Antibody Fv design against a bacterial polymerase nucleotidyl transferase domain-containing protein

Target sequence: MPVRSLNSSVLNWPDHHQVIDEFKKWAEKYKQVSNIIKIGYFGSYATSSYGVGSDLDVIIILNESDIPFNRRSTRFDLTSISVPADLVIYTEKEWNMMKNSKFHQYIENNAKWIK

Starting Fv, with heavy (HC) and light (LC) chains each numbered sequentially: VH: QVQLQQSDAELVKPGASVKISCKASGYNFLSSRLHWVKQKPEQGLEWIGYIFPKNGRTKYNEKFKGKATLTADKSSSTAYMQLNSLTSEDSAVYFCKMSKPSYWGQGTTLTVSS VL: DIVMTQSQKFMSTSLGNRVSVTCKASQNIDIRFAWFQQKPGQSPKTLIYSIEVRASGVPDRFTGSGSGTDFTLTINNVQSEDLAEYFCQQYYSIPLTFGGGTKLEIK

Predicted starting complex, target first:
């Protein structure tokens, strides 16, 4: 017997539109915050390759930060989003320094920005 | 300070079950996957699976289906892994791990001895 | 399953030198690649994710590079505290898989 039931809530994943709507609603809190330059998502939701159990990959670009990189994400509460959410946060200076990296190119080619 | 605090080392007999805990603090337990990883000396690291504590969703490495059961208690910010039908091959150090932020628990050593 | 291969199990170097640890994936894994450091008796620590992005608190002398299936961790100006085992990992698809590890010794 599988540990997880095949007739469990696993088969009732939120649809793509629900997740994107949740993200947009979550982001509304930050549209007026001047230190936040860009908010977007990338990965499977941005490329329409999502499936059951897909993560929402979130990227935020700040004008500046006095908070170390590894603690920046703890300042954002993504619990209103119904799927796992991964958050990466860069300052504009850090992002510009990365512009020739494969990660930067990936984001520029695939991300959907809502701010 | 993000911290993943695991339960103490266990010494158990073959055929028994064990439940290892991983208590999280200093981050958003409900928004992130919590992973479990097995490490045997000289054999490296094996991914067991993850749980998404918000709704209890899990994914397992096929090798560990039937062996491991992952659960979480939202109110105490604690994840659990139960290992069943223990054999000497289950003797290892087990880690819980978060990817956001990227932190590892201190590990729980399991010794299965007759 | 995606196989991650670290062909060198052991490497030895001297303080101040430059050393490179390599890892091959059995298929293209996009940017979903990471390096971990594990010092004796300790839990692993994330060094690099997304091929090239240093985790917080990781010294600049650690750099990641590569693409597709071939990845390299470079340690410049090796320090005594770099005595550790280094693992690569893919997080492109389930099951998540790790390389077998490379132990770095410092003379």
């Amino acid at each position: 017997m599988p540990v997880r039931s095949l007739n469990s809530s696993v088969l009732n994943w939120p649809d793509h539109h629900q997740v994107i709507d949740e993200f947009k609603k979550w982001a509304e809190k930050y549209k007026q915050v001047s230190n936040i330059i860009k908010i977007g998502y990338f990965g499977s939701y941005a490329t329409s390759s999502y499936g059951v159990g897909s993560d929402l990959d979130v990227i935020i670009i700040l004008n500046e930060s006095d908070i170390p990189f590894n603690r920046r994400s703890t300042r954002f509460d993504l619990t209103s989003i119904s799927v796992p959410a991964d958050l990466v946060i860069y300052t504009e200076k850090e992002w510009n320094m990365m512009k020739n990296s494969k990660f930067h190119q990936y984001i520029e080619n695939n991300a959907k920005w809502i701010k | 300070q993000v911290q993943l605090q695991q339960s103490d080392a266990e010494l158990v007999k073959p055929g028994a079950s064990v439940k290892i805990s991983c208590k999280a603090s200093g981050y958003n337990f409900l928004s992130s996957r919590l992973h479990w990883v097995k490490q045997k000396p000289e054999q490296g690291l094996e991914w067991i699976g993850y749980i998404f504590p918000k709704n209890g969703r899990t994914k397992y490495n096929e090798k560990f289906k039937g062996k491991a059961t992952l659960t979480a208690d939202k109110s105490s910010s604690t994840a659990y892994m139960q290992l069943n039908s223990l054999t000497s091959e289950d003797s290892a150090v087990y880690f819980c791990k978060m990817s956001k932020p990227s932190y590892w628990g201190q590990g729980t050593t399991l010794t299965v001895s007759s | 399953d995606i196989v991650m291969t670290q062909s060198q199990k052991f490497m030895s170097t001297s303080l101040g030198n430059r050393v490179s640890v390599t890892c091959k994936a059995s298929q293209n894994i996009d940017i979903r690649f990471a390096w971990f450091q594990q010092k004796p008796g300790q839990s692993p620590k994330t060094l690099i994710y997304s091929i090239e992005v240093r985790a917080s608190g990781v010294p600049d002398r650690f750099t990641g590079s590569g693409s597709g299936t071939d990845f390299t961790l470079t340690i410049n100006n090796v320090q005594s505290e770099d005595l550790a085992e280094y693992f690569c990992q893919q997080y492109y698809s389930i099951p998540l898989t790790f390389g077998g590890g490379t132990k770095l010794e410092i003379k």

All structures and binding effects described here are computed, not measured.

The first mutant combines HC p.Ser31Asn and HC p.Tyr103Arg and scores below the starting design. HC Ser31 originally rests against target Leu78 and hydrogen-bonds to the backbone of Thr79 and Ala85, while HC Tyr103 hydrogen-bonds to target Asn70. The mutant cannot be placed reliably on the target, so its contacts offer no explanation. The starting sequence remains the working design.

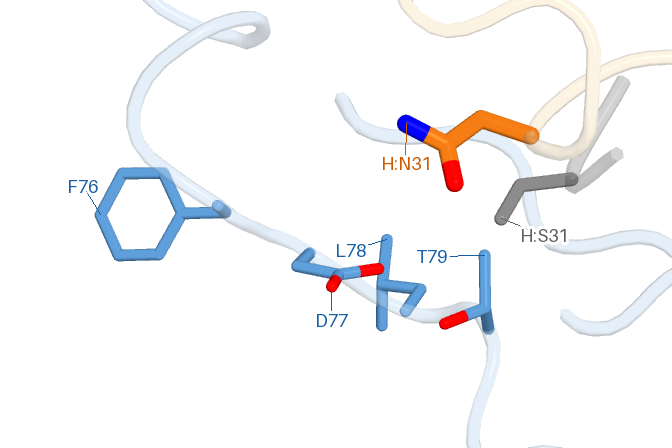
HC p.Ser31Asn near target Phe76, Asp77, Leu78 and Thr79, with the old side chain gray, the new one orange and the target blue. Throughout, dashed lines are the polar contacts of just the one model drawn; a bond that most other predictions lack is treated as absent in the text.

With HC p.Ser99Gly and LC p.Glu52Asp, predicted affinity increases. HC position 99 has no stable target contact either way. The shorter LC Asp52 gives up the salt bridge to target Lys102 but lies against both Ser101 and Lys102 and keeps the hydrogen bond to the Lys102 backbone. Elsewhere, HC Lys100 gains a salt bridge to target Asp57 and LC Ile51 meets Lys102, while some LC packing is lost. Neither replacement can be credited alone, and both enter the working design.

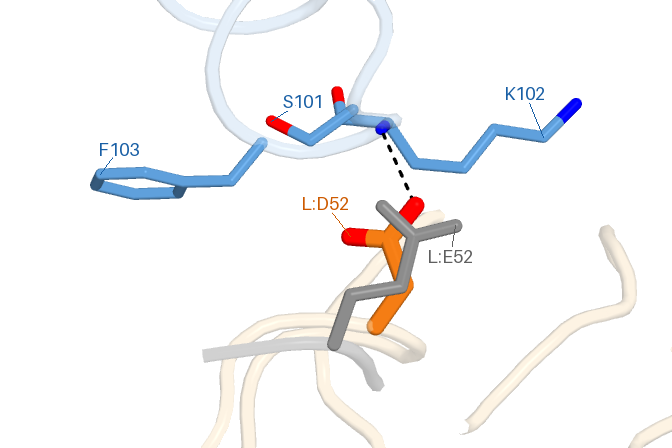
LC p.Glu52Asp with target Ser101, Lys102 and Phe103.

The mutant carrying HC p.Arg33Ser and HC p.Arg57Ala is predicted to bind far better. HC Ser33 keeps only the contact with target Pro84, losing the arginine's salt bridge to Asp55 and hydrogen bond to Gly53. HC Ala57 still touches target Trp13 and adds Val10, and HC Lys59 now reaches Trp13 too. Removing two long, charged side chains may let the loops settle against this largely nonpolar patch, outweighing the lost salt bridge. Both replacements are carried forward.

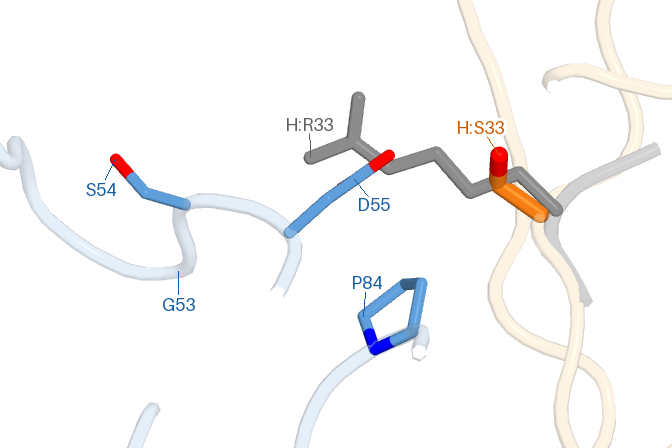
HC p.Arg33Ser with target Gly53, Ser54, Asp55 and Pro84.

HC p.Asn28Leu with LC p.Ser50Gln underperforms the working design in silico. HC Asn28 hydrogen-bonds to target Asp77 and Thr79, whereas leucine has no polar side-chain group and finds no lasting contact. LC position 50 sits against target Phe103 as either residue, so the lost hydrogen bonds are the likelier cause.

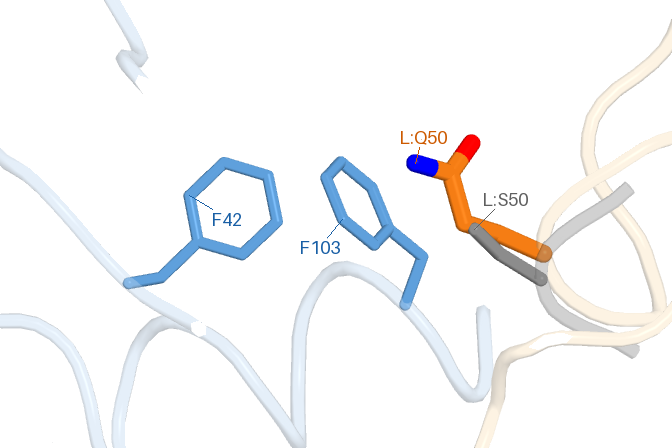
LC p.Ser50Gln with target Phe42 and Phe103.

For HC p.Gly56Met and LC p.Ile51Pro together, the predicted effect is negative. HC Gly56 only grazes target Val10, and methionine adds no stable contact. LC Pro51 loses most of the isoleucine's packing on target Lys102 and may also constrain its loop. A new contact between LC Arg32 and target Gly43 does not appear to compensate.

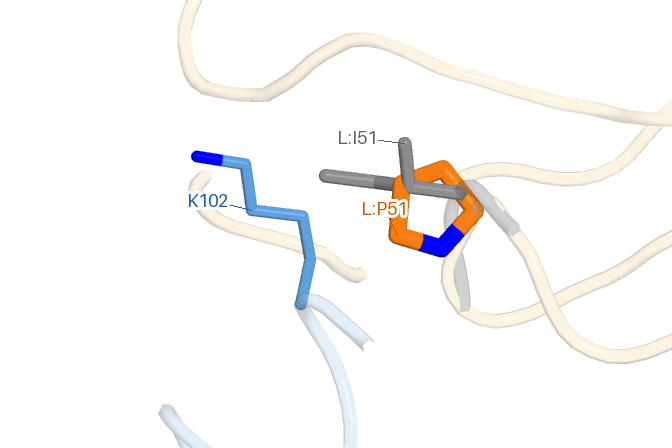
LC p.Ile51Pro beside target Lys102.

Combining HC p.Asn28Asp with HC p.Phe52Tyr gives a large decrease in predicted affinity. HC Asp28 puts a negative charge beside target Asp77, where asparagine made a hydrogen bond. HC Phe52 lies against target Trp13, Ser82, Val83 and Pro84; tyrosine gains hydrogen bonds to the backbone of Ile81 and Val83 but loses the packing on Trp13 and Ser82. Charge repulsion and a displaced ring could both contribute.

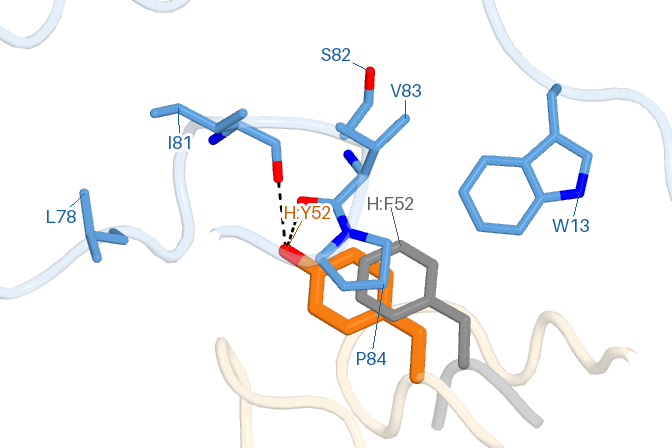
HC p.Phe52Tyr with target Trp13, Leu78 and Ile81 through Pro84.

The mutant with HC p.Phe52Gly and LC p.Tyr49His scores far below the working design. Glycine strips away the aromatic packing of HC Phe52, leaving only a faint contact with target Pro84. The HC Lys59 contact with target Trp13 and the HC Lys100 salt bridge to Asp86 also go, although HC Ser33 and Asn55 gain hydrogen bonds. LC position 49 is marginal to the interface before and after, so the missing phenyl ring probably matters most.

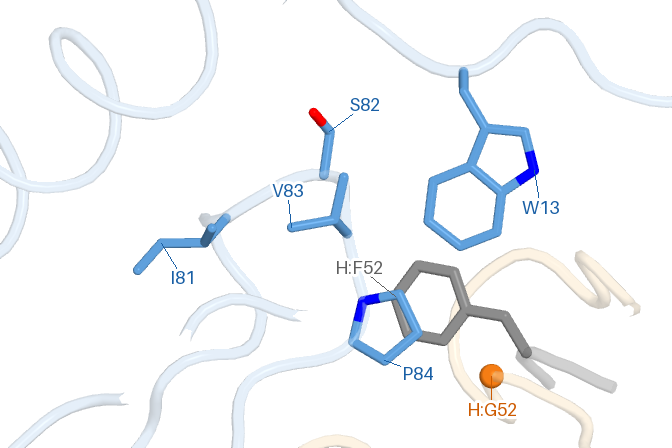
HC p.Phe52Gly with target Trp13 and Ile81 through Pro84.

HC p.Thr58His leaves predicted affinity about the same. The threonine's hydrogen bond to target Ser9 gives way to glancing contacts with Val10 and Trp13, suggesting that this bond contributes little. The working design keeps threonine.

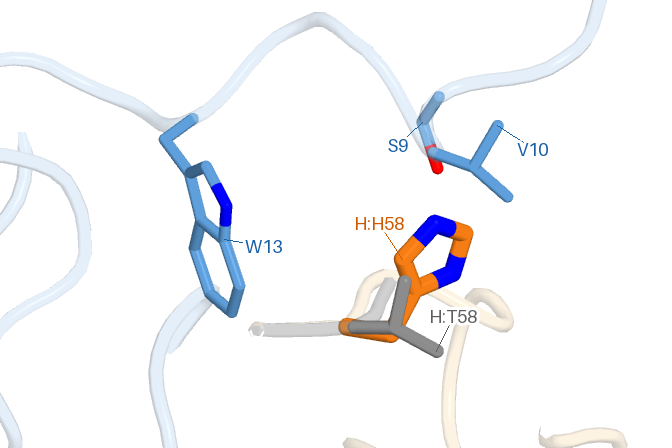
HC p.Thr58His with target Ser9, Val10 and Trp13.

Together, HC p.Ser31Trp and HC p.Tyr50Arg score level with the working design and are not adopted. HC Trp31 keeps the backbone hydrogen bond to target Ala85 and spreads from Leu78 onto Thr79, Ala85 and Leu87. HC Arg50, like the tyrosine, lies on target Trp13 and hydrogen-bonds to the Gly53 backbone. New hydrogen bonds appear elsewhere, but HC Ser33 leaves target Pro84 and HC Lys59 leaves Trp13, so gains and losses may cancel.

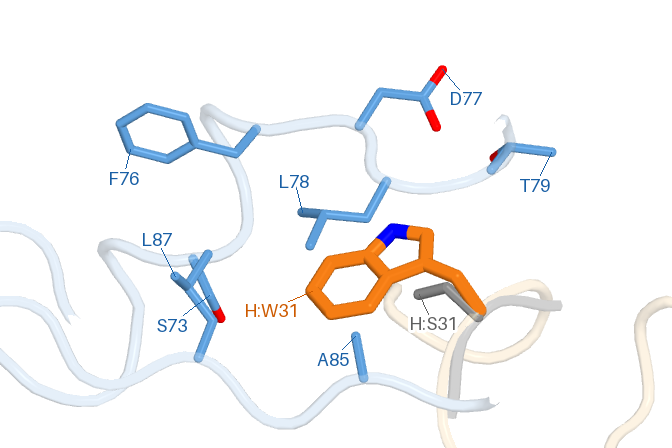
HC p.Ser31Trp with target Ser73, Phe76 through Thr79, Ala85 and Leu87.

With LC p.Asp52Gly alone, the design is predicted to bind far worse. The aspartate nestles against target Ser101 and Lys102 and hydrogen-bonds to the Lys102 backbone, while glycine holds no stable contact. This single replacement points to LC Asp52 as an anchor, plausibly because a short carboxylate suits the backbone amides at the start of this target helix.

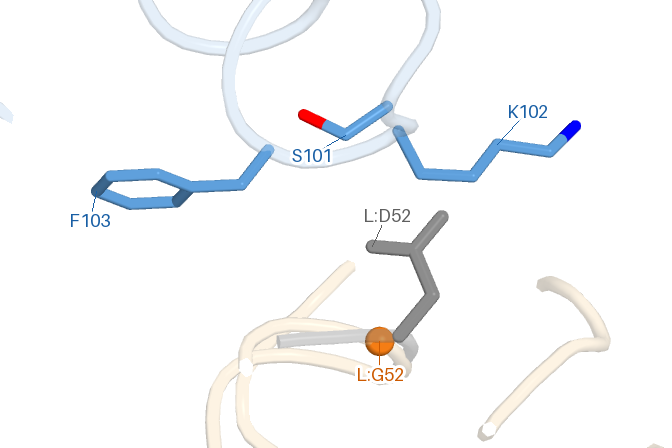
LC p.Asp52Gly with target Ser101, Lys102 and Phe103.

The predicted effect of HC p.Ser33Tyr plus HC p.Tyr50Asn is negative. HC Tyr33 keeps the contact with target Pro84 and adds packing and a backbone hydrogen bond at Gly53. HC Asn50, however, loses the tyrosine's hold on Gly53 and Trp13, and HC Lys59 also leaves Trp13. Poorer coverage of this tryptophan is a plausible cause, though bulk at HC position 33 may share the blame.

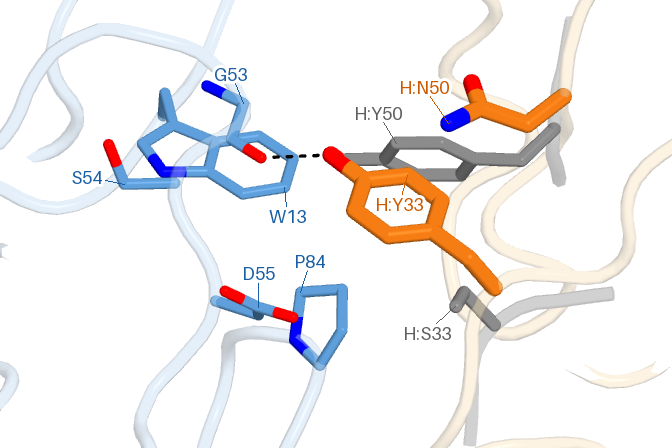
HC p.Ser33Tyr and HC p.Tyr50Asn with target Trp13, Gly53, Ser54, Asp55 and Pro84.

LC p.Ile31Leu underperforms in silico. Both side chains lie against target Phe103 and Tyr106, and leucine also reaches Lys102. The contacts do not explain the decrease.

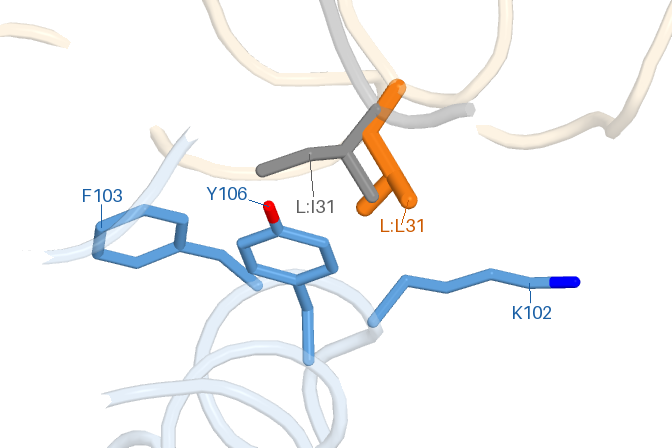
LC p.Ile31Leu with target Lys102, Phe103 and Tyr106.

LC p.Ile51Leu outperforms the working design in silico and is carried forward. Leucine rests on target Lys102 as isoleucine does, but its neighbors gain hydrogen bonds: LC Asp52 to the backbone of target Phe103, and the LC Gly66 backbone to Lys102. Moving the side-chain branch away from the main chain may let the loop sit more snugly.

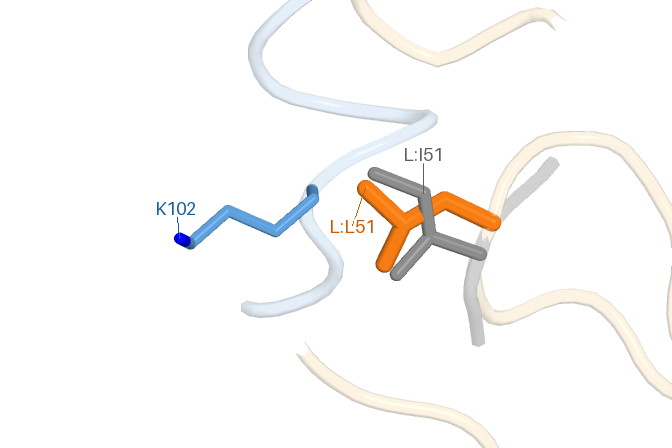
LC p.Ile51Leu beside target Lys102.

For HC p.Ser31Thr with HC p.Lys100Arg, the predicted effect is neutral. HC Thr31 shifts its packing from target Leu78 to Thr79 and keeps the backbone hydrogen bond to Ala85. HC Arg100 preserves the lysine's salt bridges to target Asp57 and Asp86. Both replacements seem to conserve what matters, and neither is adopted.

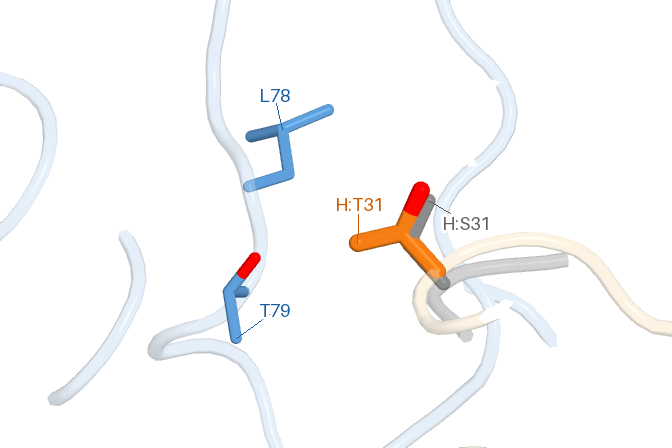
HC p.Ser31Thr with target Leu78 and Thr79.

Predicted affinity decreases sharply with HC p.Ser31Asp and LC p.Asp52Arg. No reliable bound arrangement emerges, so the fate of the old contacts, HC Ser31 with target Leu78 and Ala85 and LC Asp52 with target Ser101 through Phe103, is unknown. Reversing the charge of an anchor beside target Lys102 is a plausible cause, as is adding an acid near target Asp77.

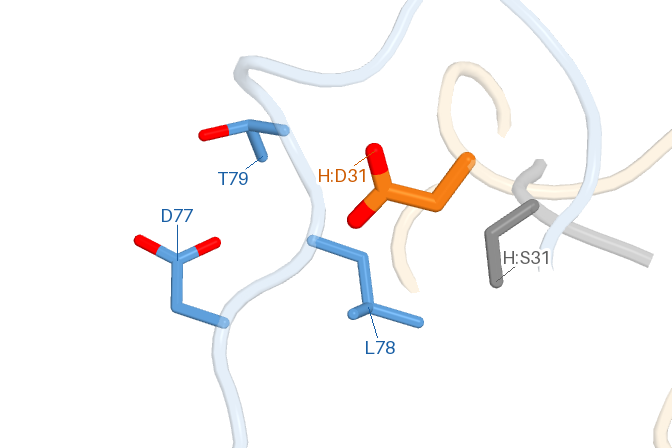
HC p.Ser31Asp with target Asp77, Leu78 and Thr79.

On its own, HC p.Lys100Arg scores about the same as the working design, which keeps lysine. Arginine adds a salt bridge to target Asp55 alongside those to Asp57 and Asp86. Either positive side chain appears to satisfy this acidic cluster.

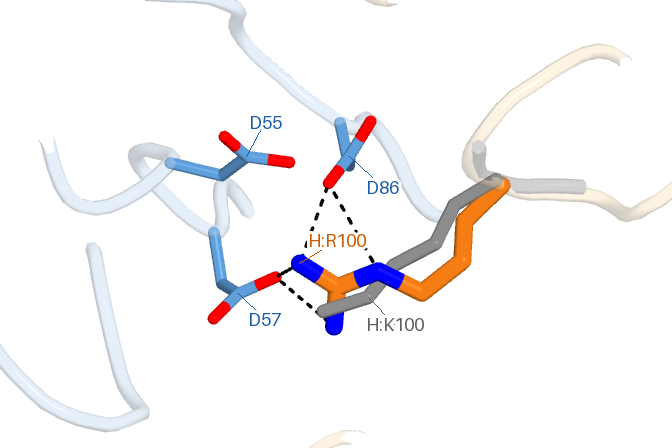
HC p.Lys100Arg with target Asp55, Asp57 and Asp86.

The mutant pairing HC p.Asn28Thr with LC p.Asp30Glu is predicted to bind worse. HC Thr28, though polar, does not reproduce the hydrogen bonds to target Asp77 and Thr79. LC Glu30 stays against target Tyr106 and adds a hydrogen bond to it, but LC Arg32 loses its bond to target Ser49. The lost bonds may outweigh the new one.

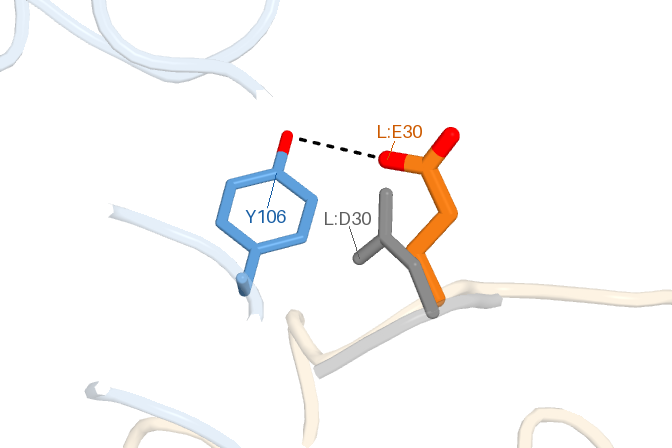
LC p.Asp30Glu beside target Tyr106.

HC p.Asn28Phe with HC p.Tyr50Arg scores below the working design. HC Phe28 trades the asparagine's hydrogen bonds for packing on target Thr74 and Asp77. HC Arg50 keeps the bond to target Gly53 and gains a salt bridge to Asp55, but leaves Trp13, while HC Lys59 loses Trp13 and Val52. Since HC Arg50 is tolerated in an earlier pairing, suspicion falls on position 28, though reduced coverage of Trp13 may contribute.

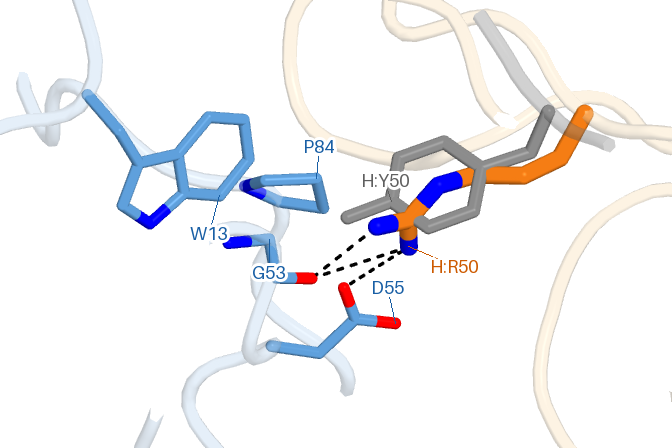
HC p.Tyr50Arg with target Trp13, Gly53, Asp55 and Pro84.

The best design overall carries HC p.Arg33Ser, p.Arg57Ala and p.Ser99Gly with LC p.Ile51Leu and p.Glu52Asp. It is predicted to bind far better than the starting design, and its interface is modelled with confidence.

Final sequence: VH: QVQLQQSDAELVKPGASVKISCKASGYNFLSSSLHWVKQKPEQGLEWIGYIFPKNGATKYNEKFKGKATLTADKSSSTAYMQLNSLTSEDSAVYFCKMGKPSYWGQGTTLTVSS VL: DIVMTQSQKFMSTSLGNRVSVTCKASQNIDIRFAWFQQKPGQSPKTLIYSLDVRASGVPDRFTGSGSGTDFTLTINNVQSEDLAEYFCQQYYSIPLTFGGGTKLEIK

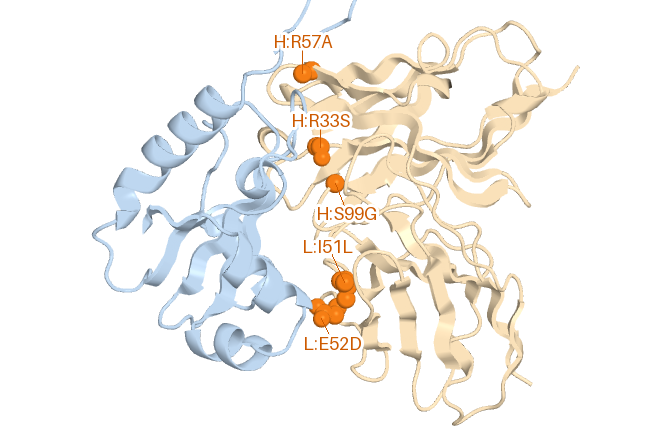
The final complex, with the target pale blue, the binder pale orange and side chains that differ from the start as orange spheres.

Against this target, the predictions favor covering target Trp13 and the stretch from Ser82 to Pro84 with aromatic HC Tyr50 and Phe52, accompanied by small residues at HC positions 33 and 57. They favor HC Asn28 for hydrogen bonding to target Asp77 and Thr79, a preserved backbone bond between HC position 31 and target Ala85, and lysine or arginine at HC position 100 facing target Asp57 and Asp86. Around target Ser101 through Tyr106, they prefer a short acid at LC position 52, leucine at LC 51 and isoleucine at LC 31.

The predictions argue most directly against removing the LC Asp52 side chain. On evidence from paired replacements, they also disfavor reversing its charge, altering HC Asn28 or Phe52, placing acids near target Asp77 and putting proline at LC position 51. An extra salt bridge or broader packing does not by itself raise predicted affinity.